Researcher: The target is Coiled-coil domain-containing protein 25: MVFYFTSNVVPSVYTIYMGKDKYENEDLIKYGWPEDIWFHVDKLSSAHVYLRLHKGQTVDDVPKEVLIDCAHLVKANSIQGCKMNNVNVVYTPWTNLKKTADMDVGQIGFHRQKDVFPFQR

The starting nanobody, numbered sequentially along its chain, is: EVQLVESGGGVVQPGRSLRLSCAASGFTFKDTIMHWVRQAPGKGLEWIGVILGETITAYNPSLKSLVTISRDDSTNTLYLQMNSLRAEDTAIYYCAKRKPGAIGVGGPDSLDYWGKGTLVTVSS

Predicted complex (target, then binder):
Amino acid sequence: MVFYFTSNVVPSVYTIYMGKDKYENEDLIKYGWPEDIWFHVDKLSSAHVYLRLHKGQTVDDVPKEVLIDCAHLVKANSIQGCKMNNVNVVYTPWTNLKKTADMDVGQIGFHRQKDVFPFQR
Amino acid sequence: EVQLVESGGGVVQPGRSLRLSCAASGFTFKDTIMHWVRQAPGKGLEWIGVILGETITAYNPSLKSLVTISRDDSTNTLYLQMNSLRAEDTAIYYCAKRKPGAIGVGGPDSLDYWGKGTLVTVSS
Repeated sequence: MVFYFTSNVVPSVYTIYMGKDKYENEDLIKYGWPEDIWFHVDKLSSAHVYLRLHKGQTVDDVPKEVLIDCAHLVKANSIQGCKMNNVNVVYTPWTNLKKTADMDVGQIGFHRQKDVFPFQR
Repeated sequence: EVQLVESGGGVVQPGRSLRLSCAASGFTFKDTIMHWVRQAPGKGLEWIGVILGETITAYNPSLKSLVTISRDDSTNTLYLQMNSLRAEDTAIYYCAKRKPGAIGVGGPDSLDYWGKGTLVTVSS
């Protein structure tokens, strides 16, 4: 079951969704939307968290407060990352995610590495 | 030691509103995902919703229009606002804290500490 959160840290409330396990995460990789932004703890296991942008927004338009909320959520859903004082979180548009047939469940690549952005939480 | 103490339960008439509180101590409240769960007489546990920080929430879709979860990290207090109460909302209401690093918002296995609950009875 996909979990749908809201963030009301800004008045234009955002929807955030998350897969419950690695198999549901595979479905979300396949069926995402161009306006979705993917978040993950860098180099550690974590949930896959997606932010649904408002119509017409790009990744550059996301308020910092909303990025903080998304990073908070993905860190809280990382077994190792939630225990660290600071973790690196990465985020990228769903359209930048690369999943090929030879990748295992839970593996993910990127079409353009330079479009993967760091955020420390 | 972790403590969760619910309060605010009681007998209320249908259609009225009620606000429950959960006082938390013994852990870093602001960094902890907190849940509300209820159990009606003779029934199983029903998840109400979850909150992280003061701004990130998720709700059971069947209850979303009836409840609001909030928290005050300065007083380590979690709240459940319930509106337009019905007889079927009669239950013991629990606050619970999520295990650190547990994945998802799942069932009881993701919750390591529970309060004793507060009884809400909706009766005409």

Modeller: All structures and binding effects discussed here are computed rather than measured.

Researcher: In the binder's CDR2, L52 rests against target H72, L73 and A76, and I56 against target F5 and D69. Does binding drop with L52I/I56L?

Modeller: Yes, predicted binding drops sharply, so the start remains the reference. The model cannot place this design reliably. Both edits keep size and hydrophobicity, suggesting that side-chain branching matters at one position or both.

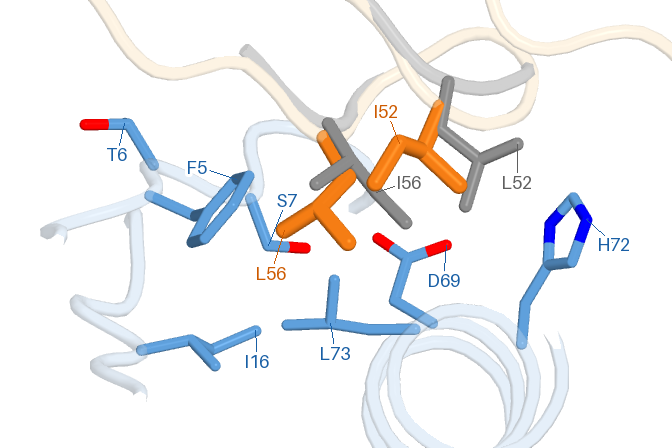
L52I/I56L near target F5, D69, H72 and L73, with old side chains gray, new ones orange and target residues blue. Throughout, dashed lines are the polar contacts of just the one model drawn; the text follows the consensus of the predictions, so the two can differ.

Researcher: I103 in CDR3 only grazes target K20, N77 and I79. How does I103M stack up against the reference?

Modeller: Ahead in predicted binding, and it becomes the reference. M103 settles against target K20 and A47, perhaps because an unbranched, flexible chain reaches them more easily.

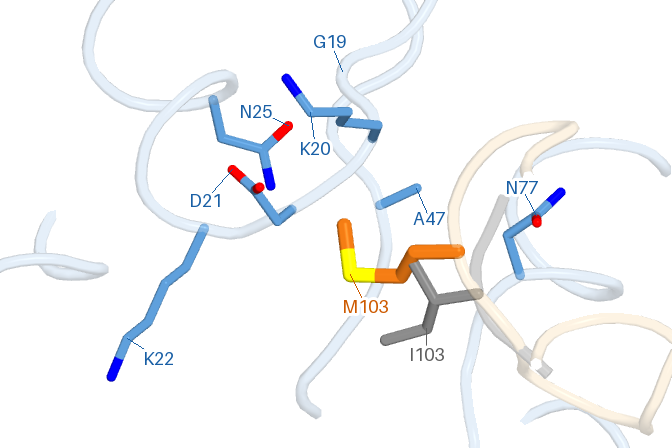
I103M beside target K20, A47 and N77.

Researcher: Binder L52 contacts target H72 and L73, binder R98 hydrogen-bonds to target N77, and binder G104 skims target M18, G19, K20 and N77. Is binding increased, decreased or unchanged by L52Q/R98F/G104Y?

Modeller: Greatly decreased in the prediction, so the reference stands. Q52 keeps those neighbours and hydrogen-bonds to the target's H72 backbone, while Y104 meets target K20 and D21. But F98 loses the hydrogen bond, and binder V105 leaves target F3. Those losses, or burial of the polar glutamine, may outweigh the gains.

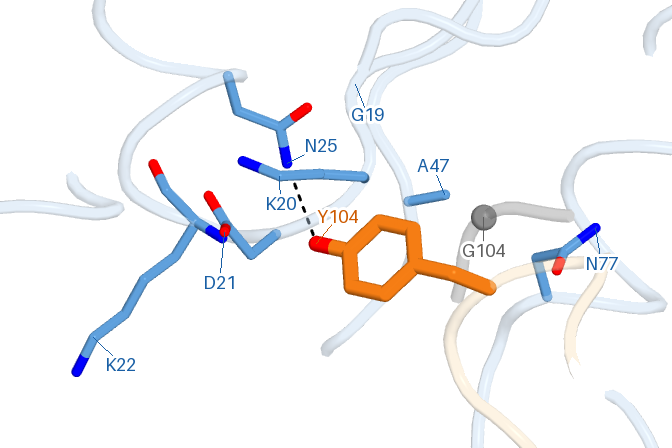
G104Y beside target K20, D21 and N77.

Researcher: Which direction does binding move with G104Q alone, at that lightly engaged glycine?

Modeller: Predicted binding stays about flat, and the glycine is kept. Q104 merely brushes target K20, so the added side chain seems to find little to hold.

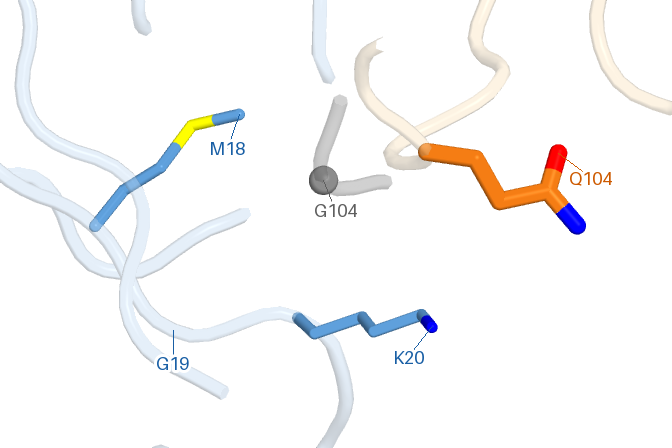
G104Q near target M18, G19 and K20.

Researcher: D31 in CDR1 grazes target H72, while binder L52 lies against target H72 and L73. Does binding drop with D31S/L52V?

Modeller: Yes, it is predicted to drop, and neither edit is kept. S31 has no lasting contact, and V52 keeps the leucine's partners. The shorter valine may fit this helix less snugly, though the edits' effects cannot be separated.

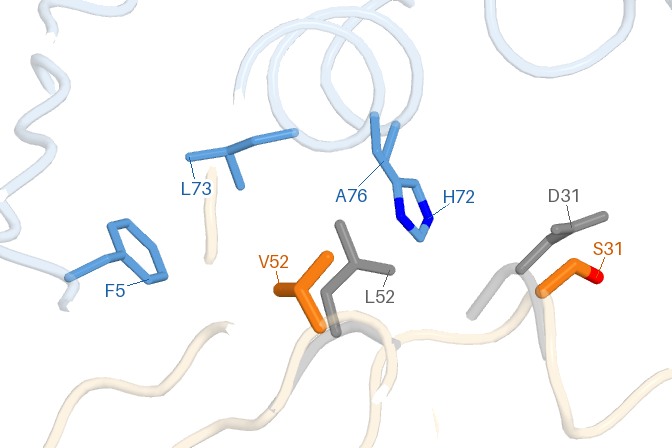
D31S/L52V near target H72, L73 and A76.

Researcher: Binder K30 brushes target H72, R98 bonds to target N77, and M103 contacts target K20 and A47. How does K30S/R98S/M103I compare with the reference?

Modeller: Roughly level in the prediction, so the reference holds. S30 still brushes target H72, S98 loses steady contact, and I103 lies against target F3, M18 and N77. That packing may offset the lost hydrogen bond.

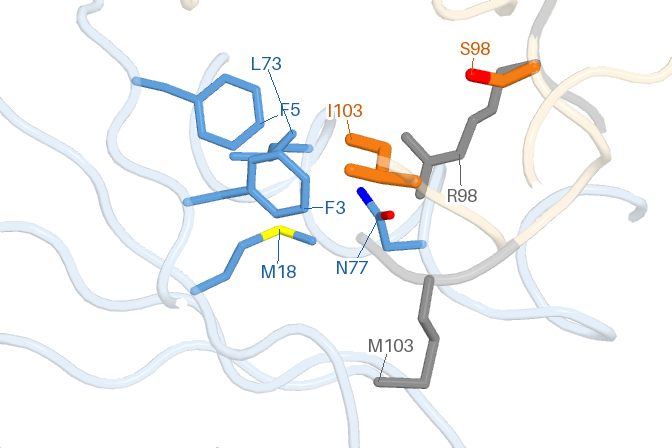
R98S/M103I near target F3, M18 and N77, with the old binder overlaid on the new pose.

Researcher: In CDR2, V50 lightly touches target F5, and G53 target H72. Binder M103 sits against target K20 and A47. How would you classify the effect of V50I/G53R/M103F?

Modeller: Predicted binding is increased, making this the reference. I50 meets target F3, and F103 spreads over target K20, D21, A47 and N77. R53 forms a salt bridge with target D69 and both hydrogen-bonds to and leans on target H72, although binder T55 loses its packing against target N8. Pairing a positive charge with the helix's aspartate plausibly helps, but any of the edits could contribute.

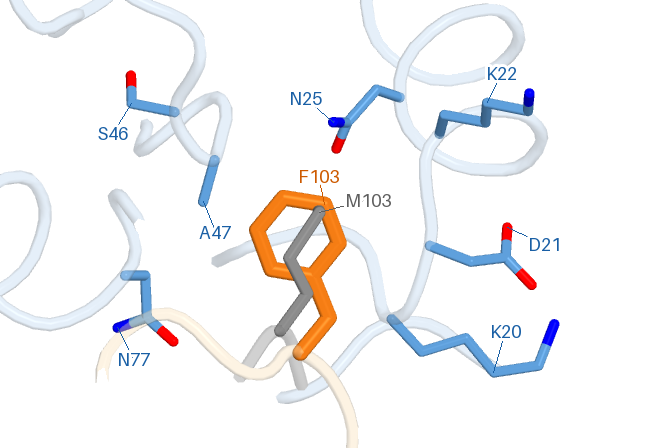
M103F beside target K20, D21, A47 and N77.

Researcher: Binder G104 now just skims target K20. Which way does binding move with G104D?

Modeller: Essentially nowhere in the prediction, so the reference stays. D104 hardly engages that lysine, though binder V105 gains contact with target M18. Nearby opposite charges apparently do not guarantee a salt bridge.

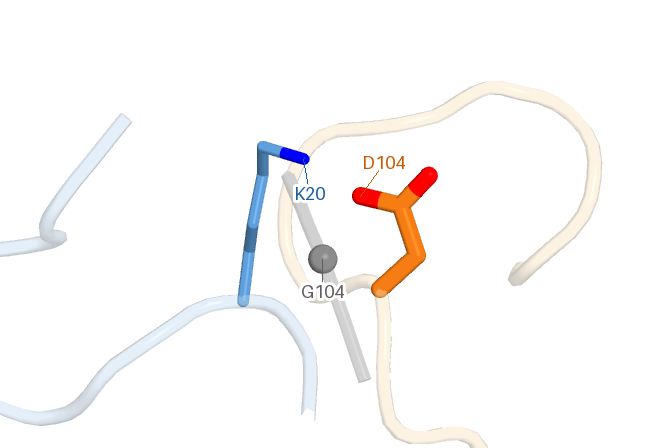
G104D beside target K20.

Researcher: In CDR3, K99 has no stable target contact, and V105 rests on target F3. Does binding drop with K99Q/V105G?

Modeller: No, computed binding holds about steady, and the reference is unchanged. Q99 is also unengaged, while G105 makes a backbone-to-backbone hydrogen bond with target K20, possibly compensating for the lost packing.

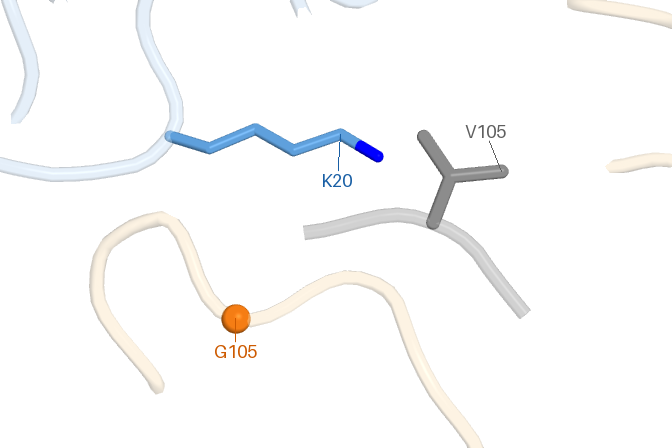
V105G near target K20, with the old binder overlaid on the new pose.

Researcher: I33 in CDR1 contacts target A76, binder I50 meets target F3, and F103 covers target K20, D21, A47 and N77. How does I33M/I50V/F103M stack up?

Modeller: Ahead in the prediction, so it takes over as the reference. M33 reaches target F5, L73 and A76, V50 rests on target F5, and M103 retains target D21 and A47. Methionine at 33 may help by spanning the hydrophobic surface between the target's strand and helix, though this design does not isolate it.

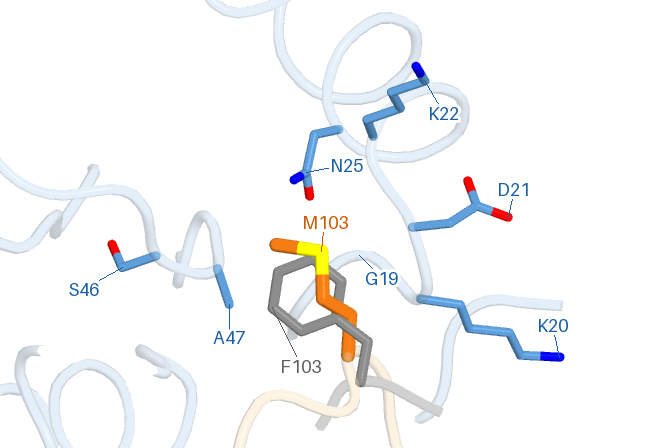
F103M near target K20, D21 and A47.

Researcher: T57 in CDR2 hydrogen-bonds to target T6 through both backbone and side chain. Is binding increased, decreased or unchanged by T57V?

Modeller: About unchanged, as modelled, so the edit is not carried forward. V57 keeps the backbone bond, while binder M33 slips off target L73. The threonine hydroxyl appears dispensable.

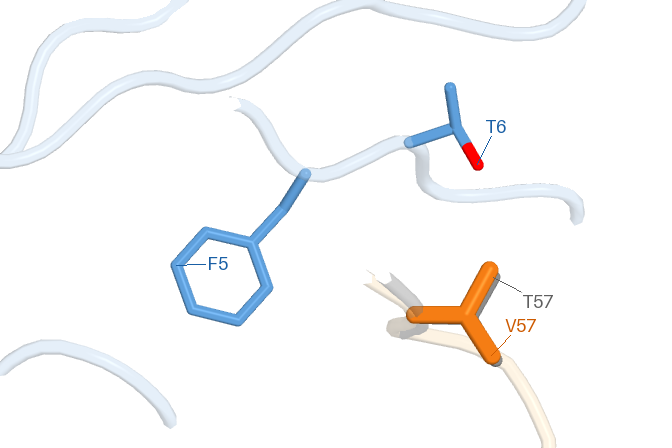
T57V beside target F5 and T6.

Researcher: With that threonine still bonded to target T6, and binder V105 against target F3 and F5, which direction does T57I/V105G move binding?

Modeller: Upward in the prediction, giving a new reference. I57 keeps the backbone bond to target T6, and G105 only grazes target F3 and K20. These contacts do not explain the gain, and neither edit can take sole credit.

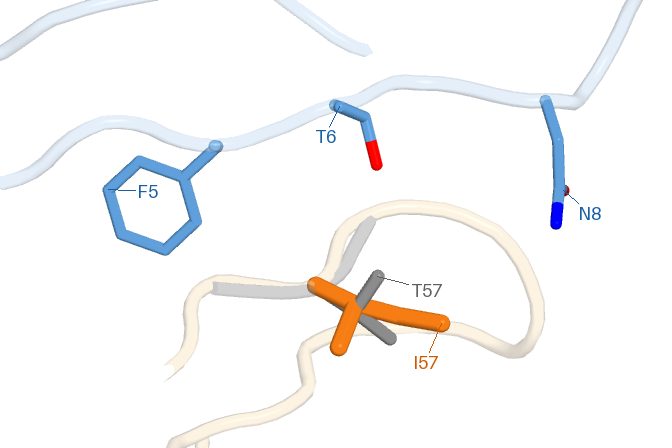
T57I near target F5, T6 and N8.

Researcher: Binder M33 spans target F5, L73 and A76. Does binding drop on reverting it with M33I?

Modeller: Yes, predicted binding drops, so methionine stays. I33 reaches only target A76. This isolated edit supports the idea that methionine's longer reach matters.

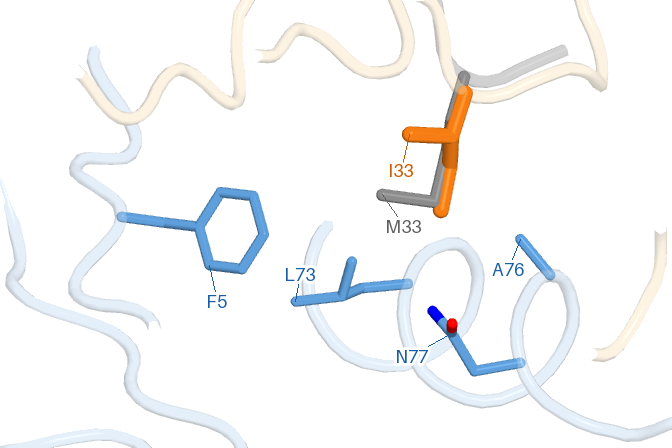
M33I near target F5, L73 and A76.

Researcher: How does M33Y, facing that same patch, compare with the reference?

Modeller: Far behind in predicted binding, and methionine again stays. Y33 touches target F5, L73 and A76 and hydrogen-bonds to target N77. However, binder L52 loses target H72, and binder G101 loses its backbone bond to target A76. The rigid, bulky ring probably displaces its neighbours.

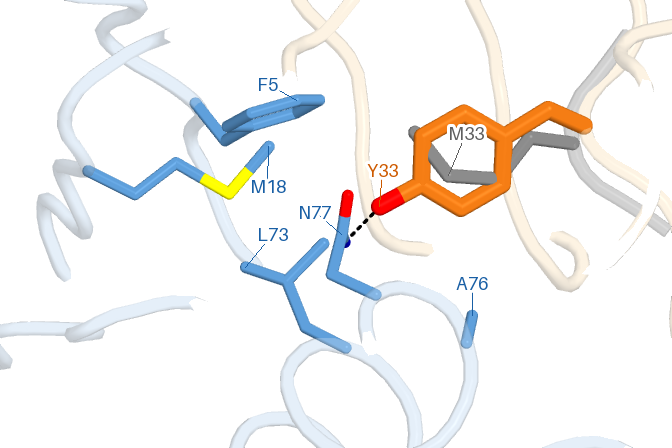
M33Y among target F5, L73, A76 and N77.

Researcher: Binder R53 engages target D69 and H72, while binder I57 and G101 make backbone bonds to target T6 and A76, respectively. How would you classify R53H/I57F/G101E?

Modeller: Predicted binding is decreased, and the reference stands. F57 keeps its bond and adds packing against target T6 and N8. H53 still leans on target H72 but loses the salt bridge and hydrogen bond, and E101 merely brushes target I79. Binder M33, T55 and M103 also lose packing against target L73, N8 and A47, respectively. The missing polar links may loosen the wider interface.

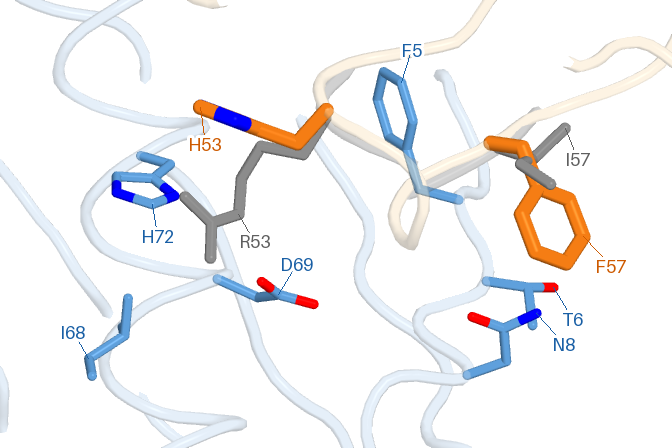
R53H/I57F near target T6, N8, D69 and H72.

Researcher: Binder I56 lies against target F5 and D69. Which way does binding move with I56V?

Modeller: It stays roughly flat in the prediction, so isoleucine remains. V56 keeps both partners, though binder T55 loses packing against target N8. A smaller side chain with the same beta-branching seems sufficient.

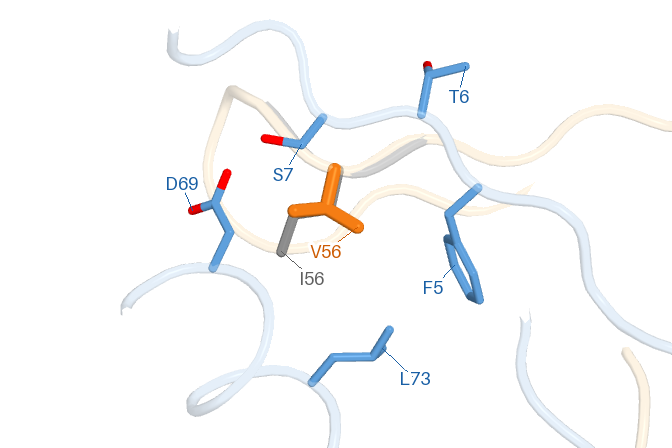
I56V beside target F5 and D69.

Researcher: Binder M103 now rests on target A47. Does binding drop with M103T?

Modeller: No, it is expected to hold about steady, leaving the reference in place. T103 only skims target K20, suggesting that the lost contact contributes little in this setting.

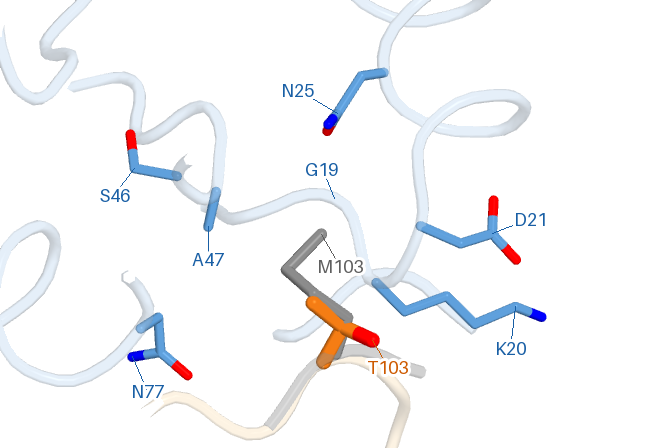
M103T near target K20, D21 and A47.

Researcher: Binder V50 contacts target F3 and F5, M103 meets target A47, and G105 grazes target F3 and K20. How does V50N/M103I/G105S stack up?

Modeller: Behind in predicted binding, so these edits are set aside. N50 scarcely reaches target F5, although I103 meets target K20 and S105 meets target F3 and F5. Binder M33 loses target L73 and A76, and the binder's framework W47 loses target F3. A polar amide may suit this aromatic patch poorly, but its effect is not isolated.

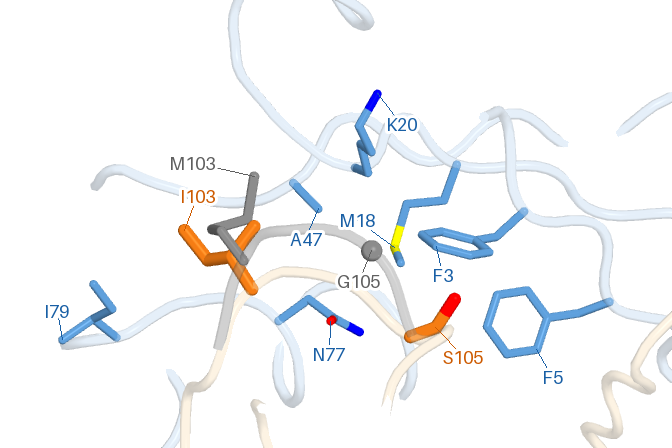
M103I/G105S near target F3, F5, K20 and A47.

Researcher: Which design is best overall?

Modeller: The one carrying I33M/G53R/T57I/I103M/V105G relative to the start. It is predicted to bind far better than the start, with a confidently modelled interface: EVQLVESGGGVVQPGRSLRLSCAASGFTFKDTMMHWVRQAPGKGLEWIGVILRETIIAYNPSLKSLVTISRDDSTNTLYLQMNSLRAEDTAIYYCAKRKPGAMGGGGPDSLDYWGKGTLVTVSS

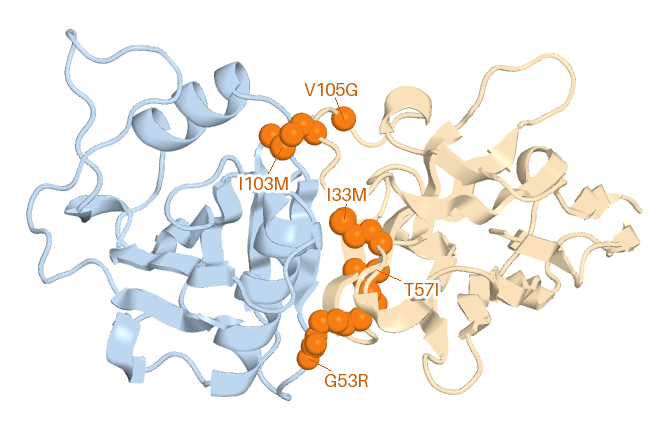
The whole final complex, with the target pale blue, the binder pale orange and side chains that differ from the start as orange spheres.

Researcher: What does this target want from a binder?

Modeller: The predictions favor hydrophobic cover over target F3 and F5 on the strand and L73 and A76 on the helix, supplied by binder M33, W47, V50, L52, I56 and A58. The clearest preference is for long, flexible methionine at 33. Leucine at 52 also looks preferable, though it never changes alone.

Around that core, they favor binder R53 pairing with target D69 and H72, and backbone bonds from binder T55, I57, G101 and G104 to target N8, T6, A76 and K20, respectively. Binder T55 and R98 add hydrogen bonds to target D69 and N77. Binder position 57 needs no hydroxyl, and 103 to 105 tolerate varied side chains.

They disfavor isoleucine or tyrosine at binder position 33 and, less certainly, polar residues at 50 or 52 and replacing R53 and G101 together. Above all, they argue against adding local contacts at the expense of the surrounding fit.